# Sequential edits to a nanobody against a bacterial phosphotransferase subunit

The target was the PTS lactose/cellobiose transporter subunit IIA from *Clostridium neonatale*.

Target sequence: MNNLELSSFKIISSVGMAKSSYIEAMNAAEKGNFDLADEKIKEGEKFFSEGHEAHSALIQQESSGDDIILDVLFCLL

Starting nanobody, the first template, numbered sequentially along the chain: QVQLQESGGGLVQAGGSLRLSCAASGYDFEKYVDGWYRQAPGKEREFVAAITSYGVSGYADSVKGRFTISRDNAKNTVYLQMNSLKPEDTAVYYCAASSWSSPTVDYWGQGTQVTVSS

Predicted complex (target, then binder):
């Protein structure tokens, strides 16, 4: 079954974008731009939600892979 | 409604290059991941590469460093640049689209044949 690579790619790419957005939010807050910081936090939440969707779909398809995927998500928190 | 049409396949000698194109329409590109799969005779269809609407790409280990996926959002077209081709790359190559909530491919193209001779 070749779909694990696609699912892993979806999770890794969206979580990486969420991390990038959160870093941008911290940088904006350090400069006093709190409106931009809030915008980047919301963007990061959107990307993180996409990763959760991909992870949930994988869990429903493959019960044996769910602990590994969950550990990856926790490493980003 | 959804249409995925591949082009650019053909015969090439080992060490050569090809560029595949996939014209895509009929879906919201921000809600889908686009990619390429391939199937050699007698084998299962296998993942080759994928790309998000925001430009992040990923590759199967067997093609890393040789293949590059890209997209042109203005043309709704996905590309696969294949360099340093090997006989093992001989397959039908399929364009694919998969929504973020799907564990599988939702839409397939018809495929384009790539043949690499030694």
């Amino acid at each position: 079954m070749n779909n694990l690579e696609l699912s892993s790619f979806k999770i890794i790419s969206s979580v990486g974008m969420a991390k990038s957005s959160y870093i941008e939010a911290m940088n904006a807050a350090e400069k006093g731009n709190f409106d931009l910081a809030d915008e980047k936090i919301k963007e990061g939440e959107k990307f993180f939600s996409e990763g959760h969707e991909a992870h949930s779909a994988l869990i429903q398809q493959e019960s044996s892979g769910d602990d590994i995927i969950l550990d990856v998500l926790f490493c980003l928190l | 409604q959804v249409q995925l049409q591949e082009s650019g396949g053909g015969l090439v000698q080992a060490g050569g290059s090809l560029r595949l194109s996939c014209a895509a329409s009929g879906y919201d590109f921000e809600k889908y991941v686009d990619g390429w799969y391939r199937q050699a005779p007698g084998k299962e269809r296998e993942f080759v590469a994928a790309i998000t609407s925001y430009g992040v790409s990923g590759y199967a280990d067997s093609v890393k460093g040789r293949f590059t996926i890209s997209r042109d959002n203005a043309k709704n077209t996905v590309y696969l640049q294949m360099n340093s081709l090997k006989p093992e790359d001989t397959a039908v190559y399929y364009c694919a689209a998969s929504s973020w909530s799907s564990p599988t491919v939702d839409y397939w193209g018809q495929g384009t044949q790539v043949t690499v001779s030694s």

Every structure and every effect on binding described here was computed by a structure prediction model; these are presumably reasonable guesses, and nothing was measured.

## Trial 1: S101→D

The first edit replaced a small polar residue in CDR3 with an acidic one. In the template, the binder's S101 made only slight contact with A57, a helical residue of the target.

Honestly, the S101→D mutant looked like a wash in the predictions, and the template was kept. D101 still made only slight contact, now with the target's E53 as well as A57. Placing an acid near E53 might have been expected to cost something, but the contact was probably too marginal for the charge to matter much.

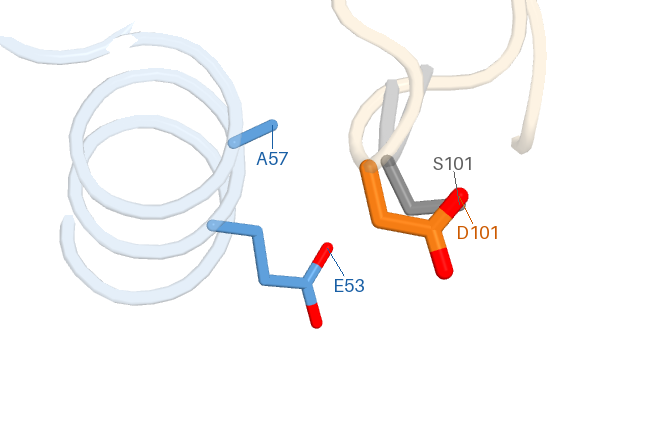
Close-up of S101→D, with the old side chain in gray, the new one in orange and the target's E53 and A57 in blue. These views use one predicted model apiece and draw its polar contacts as dashes; the discussion ignores those that don't recur across predictions.

## Trial 2: Y54→I

Y54 sits in CDR2, where its aromatic ring packed against M17 and F47 on the target's helices. The edit exchanged it for isoleucine, which is smaller, branched and wholly apolar.

Engagement of the target by the Y54→I variant was predicted to intensify, and I54 was carried into the template. The new side chain kept both contacts, with M17 and F47. Around it, the binder's T52 and W100 each gained packing on M17, while V56 lost its contact with F9. A plausible reason is that a compact apolar side chain suits this greasy patch and lets its neighbors share M17.

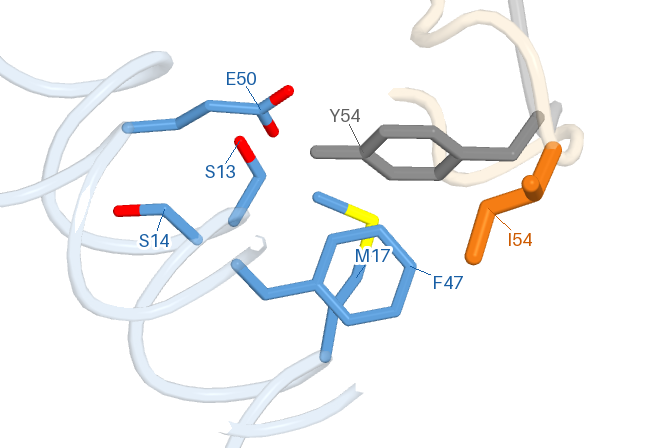
Close-up of Y54→I, with the target's S13, S14, M17, F47 and E50 drawn.

## Trial 3: G58→N

G58 lies towards the end of CDR2 and only grazed the target's F9. The edit gave this position a polar side chain where there had been none.

G58→N likely made the binder a much looser one than the template, according to the model, and it was not kept. The model could not place the variant on the target with any confidence, so there were no new contacts to read. The likeliest explanation is lack of room: glycine has no side chain, and asparagine adds polar bulk close to an aromatic residue.

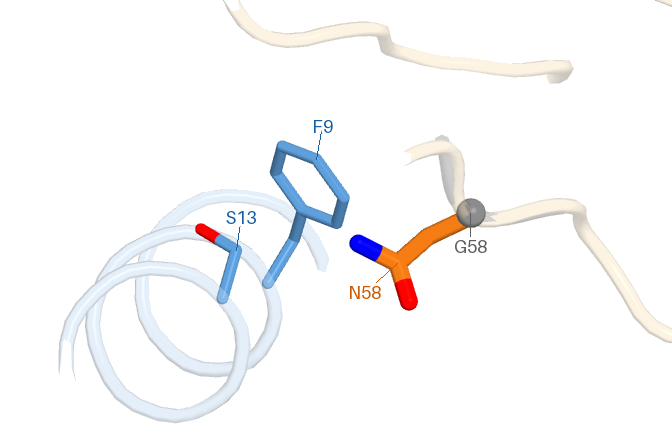
Close-up of G58→N, laid onto the earlier design's pose, with the target's F9 and S13 drawn.

## Trial 4: W100→R

W100, in CDR3, was among the most heavily engaged residues of the template. Its side chain packed against K10, S14, M17 and E50 of the target, and its backbone hydrogen-bonded with the backbone of A54. The edit replaced the large aromatic ring with a long, positively charged chain.

The W100→R variant's affinity for the target was estimated to be far lower than that of the template, which stayed as it was. No reliable binding arrangement was predicted. Arginine could in principle have paired with E50, but it would also have brought positive charge towards K10 and given up the broad aromatic surface, which probably mattered more.

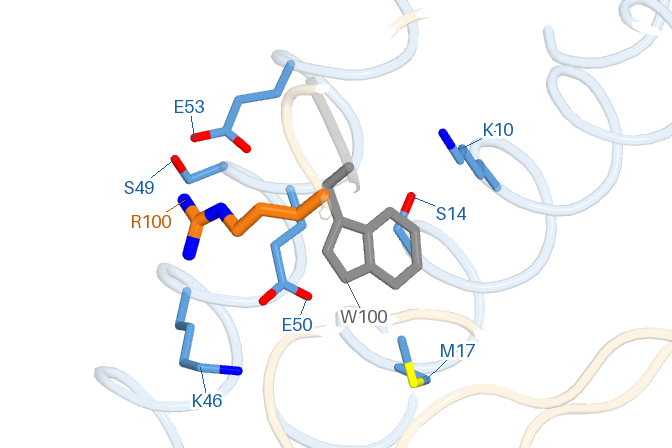
Close-up of W100→R, laid onto the earlier design's pose, with the target's K10, S14, M17, K46, S49, E50 and E53 drawn.

## Trial 5: S101→R

This trial returned to S101, which in the current template brushed against E53 and A57. The serine was replaced with arginine, reversing the charge tried in the first trial.

On an honest reading of the predictions, the S101→R mutant looked like a step backward, and the edit was dropped. The binder settled in a different pose, in which R101 made slight contact with the target's K10 instead of reaching the acidic E53. Two positive charges near one another offer little attraction, which may be part of the reason.

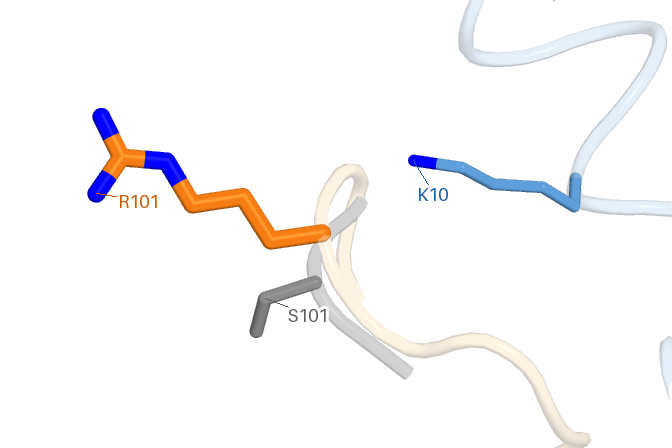
Close-up of S101→R, with the old binder laid onto the new pose and the target's K10 drawn.

## Trial 6: S99→A and T104→D

Two CDR3 edits were made together. S99 hydrogen-bonded to the target's K10 through its backbone, and T104 packed against N3, in a loop of the target. The first edit removed a hydroxyl group; the second put an acid in place of a neutral side chain.

Engagement of the target by the double variant was expected to intensify, and both edits entered the template. A99 kept the backbone hydrogen bond to K10, as it could without its hydroxyl. D104 exchanged packing on N3 for a hydrogen bond to it. That new bond between polar partners is an attractive explanation, but the edits were never separated, so neither can be given the credit.

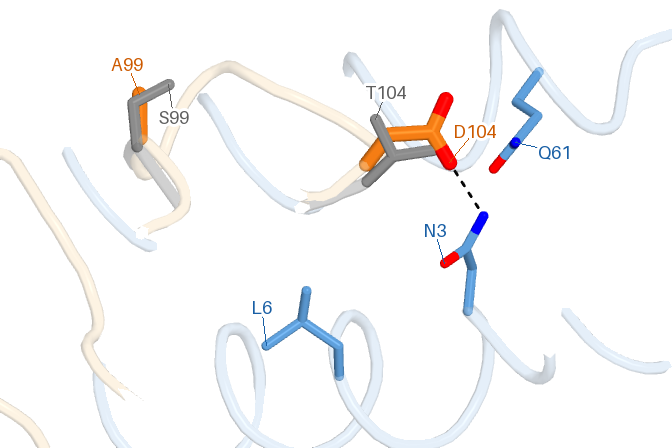
Close-up of T104→D and S99→A, with the target's N3, L6 and Q61 drawn.

## Trial 7: V56→S and S102→P

This pair spanned two loops. V56, in CDR2, packed against the target's S13 and M17; S102, in CDR3, hydrogen-bonded to K10 through its backbone. The edits put a small polar residue at the first position and a rigid proline at the second.

Together, V56→S and S102→P likely made the binder, relative to the template, a much looser one, and neither was retained. The model found no trustworthy placement for the variant. Either the loss of apolar surface at position 56 or the stiffening of the backbone at position 102 could be responsible, and the trial cannot tell them apart.

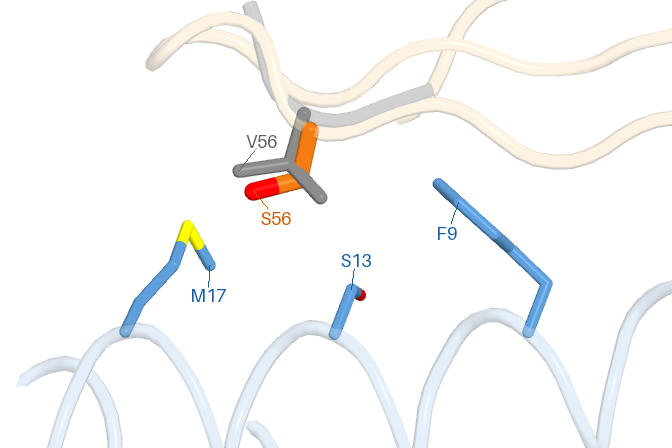
Close-up of V56→S, laid onto the earlier design's pose, with the target's F9, S13 and M17 drawn.

## Trial 8: P103→S

P103, in CDR3, packed against A57 and Q61 of the target. The edit replaced its ring with the smaller, polar side chain of serine.

The P103→S variant's affinity for the target was estimated to be close to that of the template, and the proline stayed. S103 still packed against A57 and Q61. Elsewhere, the binder's framework residue Y37 moved its packing from the target's M1 to the nearby N3. Retention of both direct contacts probably accounts for the small effect.

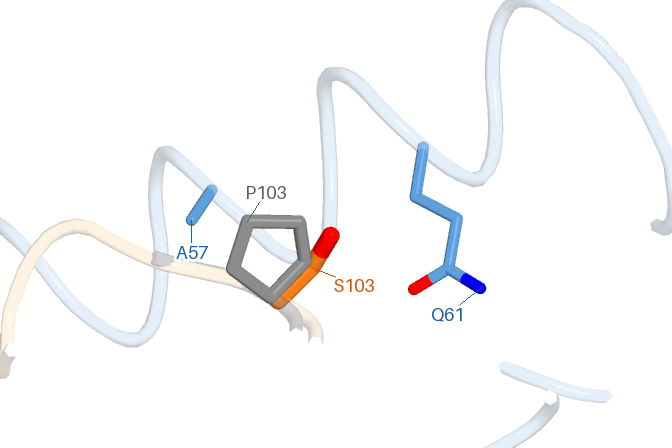
Close-up of P103→S, with the target's A57 and Q61 drawn.

## Trial 9: A50→K

A50 sits at the start of CDR2, its small methyl group against the target's F9. Lysine put a long, positively charged chain in its place.

The A50→K mutant looked, by the model's estimate, like a large step backward, and alanine was kept. Confidence in the binding pose was lost, leaving no contacts to interpret. The likely problem is one of both size and charge, since a long cationic chain is a poor replacement for a small apolar group beside F9.

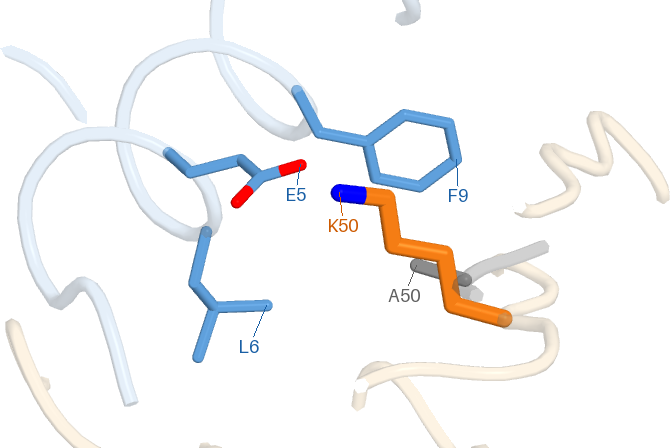
Close-up of A50→K, with the target's E5, L6 and F9 drawn.

## Trial 10: S57→L and P103→A

Here a CDR2 edit was combined with one in CDR3. S57 only skimmed the target's F9, whereas P103 packed against A57 and Q61. Leucine enlarged the first side chain and made it apolar; alanine trimmed the second.

Engagement of the target by this double variant was predicted to wane, so the template stood. L57 made no more of F9 than serine had, and A103 held on to both A57 and Q61. The binder's Y37 and R45 lost their packing on M1. These changes do not clearly explain the decline: Y37 had also left M1 when serine replaced P103, without a predicted penalty. Which edit did the harm remains open.

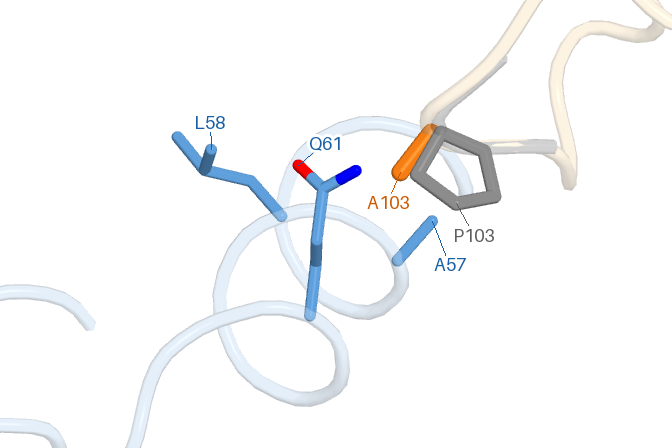
Close-up of P103→A, with the target's A57, L58 and Q61 drawn.

## Trial 11: V56→W

Position 56 in CDR2 was revisited, this time alone. V56 packed against the target's S13 and M17, and the edit replaced it with the much larger, aromatic tryptophan.

V56→W likely made the binder a tighter one than the template, in the model's view, and W56 was carried forward. The new side chain kept S13 and M17 and added packing on G16. The larger aromatic surface probably covers more of this helix, whose glycine and serine leave space for it.

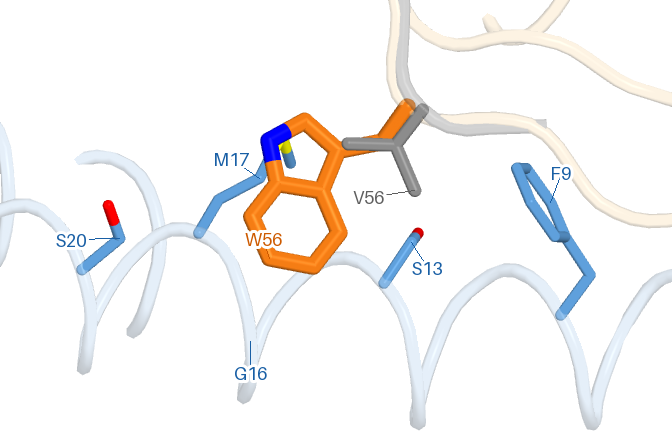
Close-up of V56→W, with the target's F9, S13, G16, M17 and S20 drawn.

## Trial 12: E30→T and G58→F

E30, in CDR1, made slight contact with the target's K46 and E50, while G58 in CDR2 grazed F9. The edits removed the negative charge from the first position and added a large aromatic ring at the second.

The affinity of the double variant for the target was estimated to be far lower than that of the template, and both edits were discarded. T30 kept the same slight contacts, and F58 packed squarely against F9. The apparent gain in aromatic contact therefore did not translate into better predicted binding. Bulk at the glycine position is a reasonable suspect, although the loss of charge near K46 cannot be excluded.

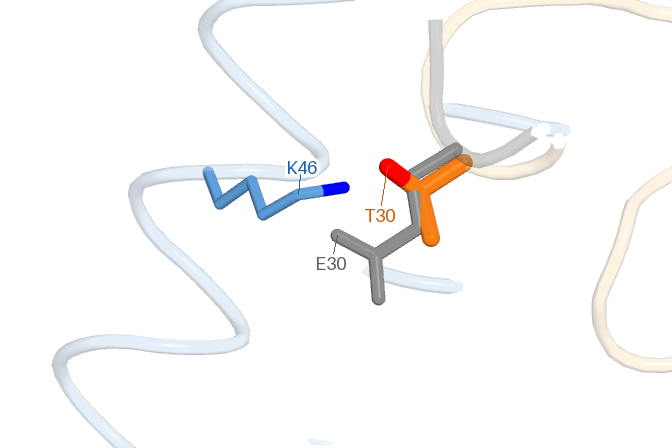
Close-up of E30→T, with the target's K46 drawn.

## Trial 13: W100→L

W100 was tested again. It still packed against the target's K10, S14, M17 and E50 and shared a backbone hydrogen bond with A54. Leucine kept the apolar character but not the size or the aromatic ring.

In all honesty, the W100→L mutant looked like a large step backward in the predictions, and tryptophan was kept. Once more the model gave no dependable pose. Apolar character alone was apparently not enough; the breadth of the indole ring probably matters too.

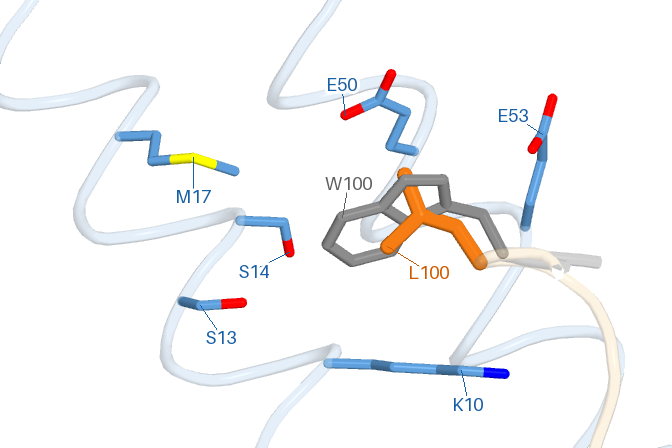
Close-up of W100→L, laid onto the earlier design's pose, with the target's K10, S13, S14, M17, E50 and E53 drawn.

## Trial 14: S57→P

This edit placed a proline at S57 in CDR2, where the serine made only passing contact with the target's F9.

Engagement of the target by the S57→P variant was predicted to persist essentially unchanged, and the template kept its serine. P57 touched F9 as lightly as before. The side chain at this position probably contributes little directly, so exchanging it had little to disturb.

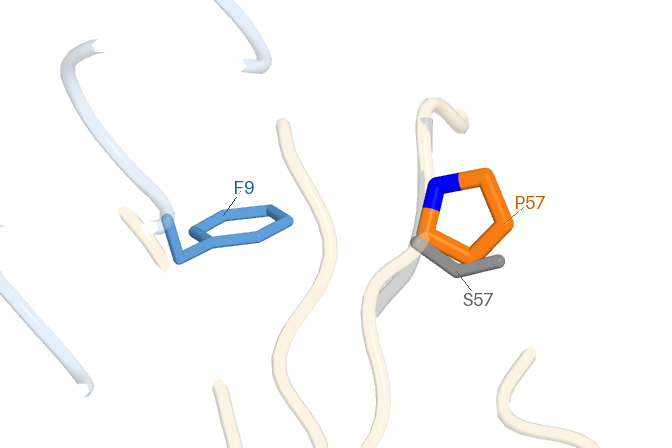
Close-up of S57→P, with the target's F9 drawn.

## Trial 15: S101→I and V105→G

Both edits fell in CDR3. S101 lightly touched the target's E53 and A57, and V105 lightly touched N3 and L6. Isoleucine brought apolar bulk to the first position, and glycine removed the side chain from the second.

This pair likely made the binder much looser than the template, by the model's reckoning, and was rejected. The pose shifted: I101 packed against K46 and E50, while G105 had no lasting contact. W56 exchanged M17 for I12, I54 lost F47, and W100 lost its backbone hydrogen bond with A54. An apolar side chain set against two charged residues is a poor match, but the share owed to each edit is unknown.

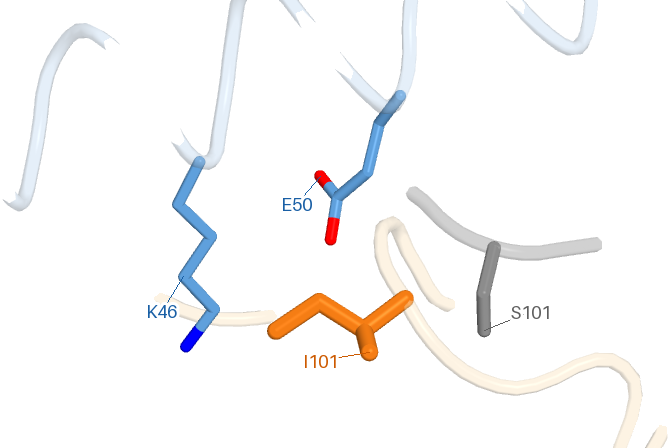
Close-up of S101→I, with the old binder laid onto the new pose and the target's K46 and E50 drawn.

## Trial 16: E30→D

E30 in CDR1 was edited alone, to the shorter aspartate. The glutamate had lightly touched the target's K46 and E50.

The E30→D variant's affinity for the target was estimated to be close to that of the template, which was left unaltered. D30 kept slight contact with E50 but no longer reached K46. The negative charge was preserved and the original contact was weak, which together may explain the small effect.

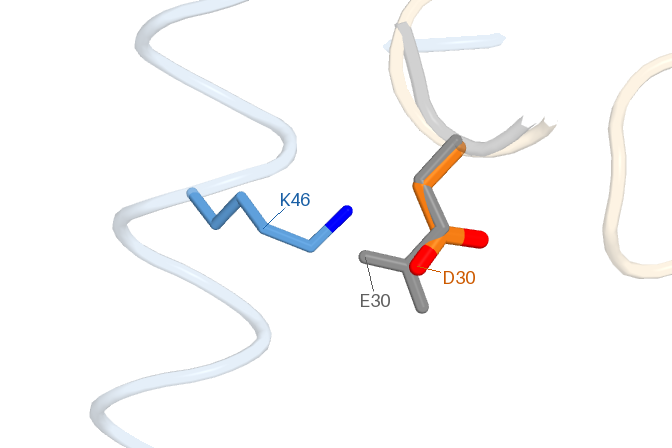
Close-up of E30→D, with the target's K46 drawn.

## Trial 17: T52→R

T52, in CDR2, packed against the target's F9 and M17. The edit introduced a long, positively charged arginine into this largely apolar setting.

Candidly, the T52→R mutant looked like a large step backward in the modelled comparison, and threonine was retained. Yet R52 formed hydrogen bonds to S13 and S14 and a salt bridge with E50. V33 and S98 gained packing on L6, and W56 on F9. Against this, W100 lost its packing on S14, M17 and E50. The new polar contacts probably did not repay the loss of that aromatic packing.

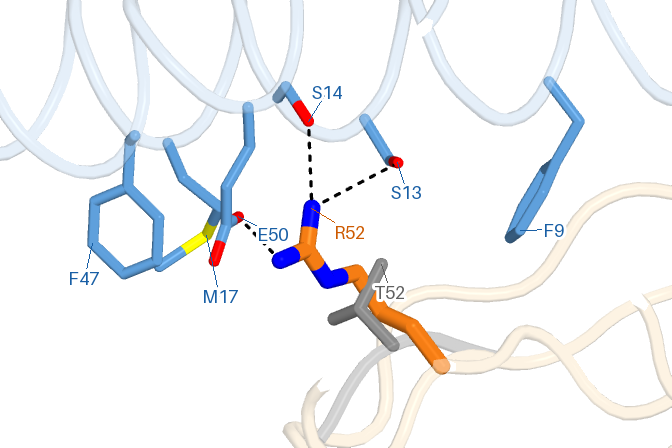
Close-up of T52→R, with the target's F9, S13, S14, M17, F47 and E50 drawn.

## Trial 18: S101→M

S101 was changed once more, to methionine, which is long, flexible and apolar. The serine's contacts with the target's E53 and A57 were slight.

Engagement of the target by the S101→M variant was predicted to wane, and serine stayed. M101 packed against E53, a fuller contact than serine had made. An apolar chain gains little from lying against a charged one, which may be why the added contact did not help.

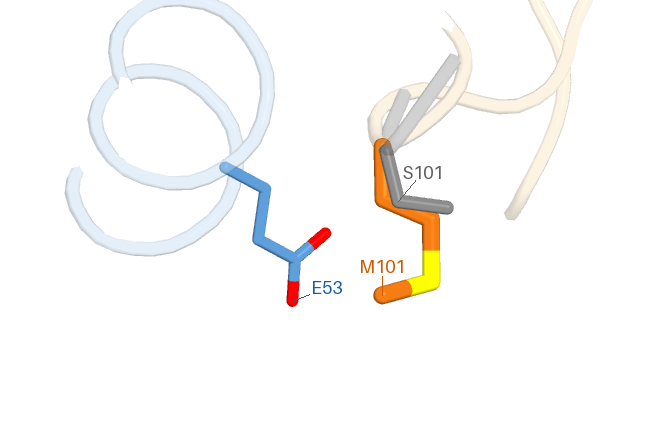
Close-up of S101→M, with the target's E53 drawn.

## The final design and what the target favors

The best design overall was the template as it stood after V56→W. It carried Y54→I, S99→A, T104→D and V56→W, and was predicted to bind far better than the starting nanobody, with moderate confidence in its interface.

Final design: QVQLQESGGGLVQAGGSLRLSCAASGYDFEKYVDGWYRQAPGKEREFVAAITSIGWSGYADSVKGRFTISRDNAKNTVYLQMNSLKPEDTAVYYCAASAWSSPDVDYWGQGTQVTVSS

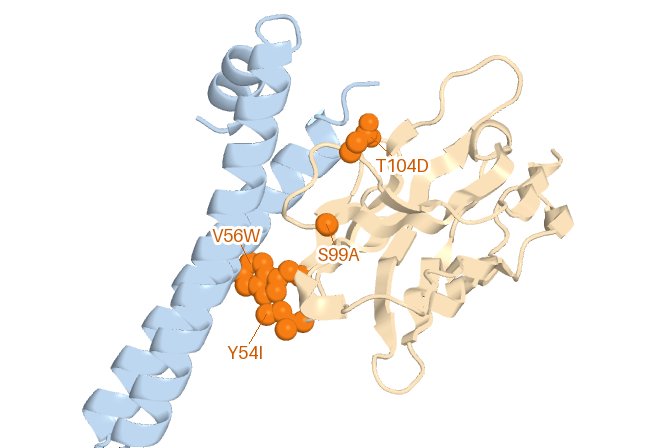
The whole final complex, with the target in pale blue, the binder in pale orange and the side chains that differ from the start as orange spheres.

The predictions favor a binder that covers the target's F9, S13, G16, M17 and F47 with closely fitted, mostly apolar side chains from CDR2. Isoleucine at 54 and tryptophan at 56 suited this surface. Small residues suited positions 50 and 52, where lysine and arginine respectively were predicted to be very damaging. Position 58 is best left as glycine: asparagine was strongly disfavored there, and phenylalanine fared badly too, though only in company with E30→T.

In CDR3, W100 appears central. It spans K10, S14, M17 and E50, and neither arginine nor leucine could stand in for it. The loop also meets K10 through S98 and the backbones of A99 and S102, an arrangement worth preserving; proline at 102 was tested only alongside V56→S, so its own effect is uncertain. At 104, an aspartate that hydrogen-bonds to N3 looks favorable, with the caveat that it arrived together with S99→A.

Other positions were more forgiving. Position 101 accepted serine or aspartate, but arginine and methionine were disfavored, as was isoleucine when paired with V105→G. Position 103 tolerated serine, position 57 tolerated proline, and position 30 tolerated aspartate in place of glutamate. The broader caution is that a new contact is not necessarily a gain: a salt bridge at 52 and fuller packing at 101 both accompanied weaker predicted binding. For this target, the predictions favor keeping the central aromatic packing intact over adding charge or bulk around it.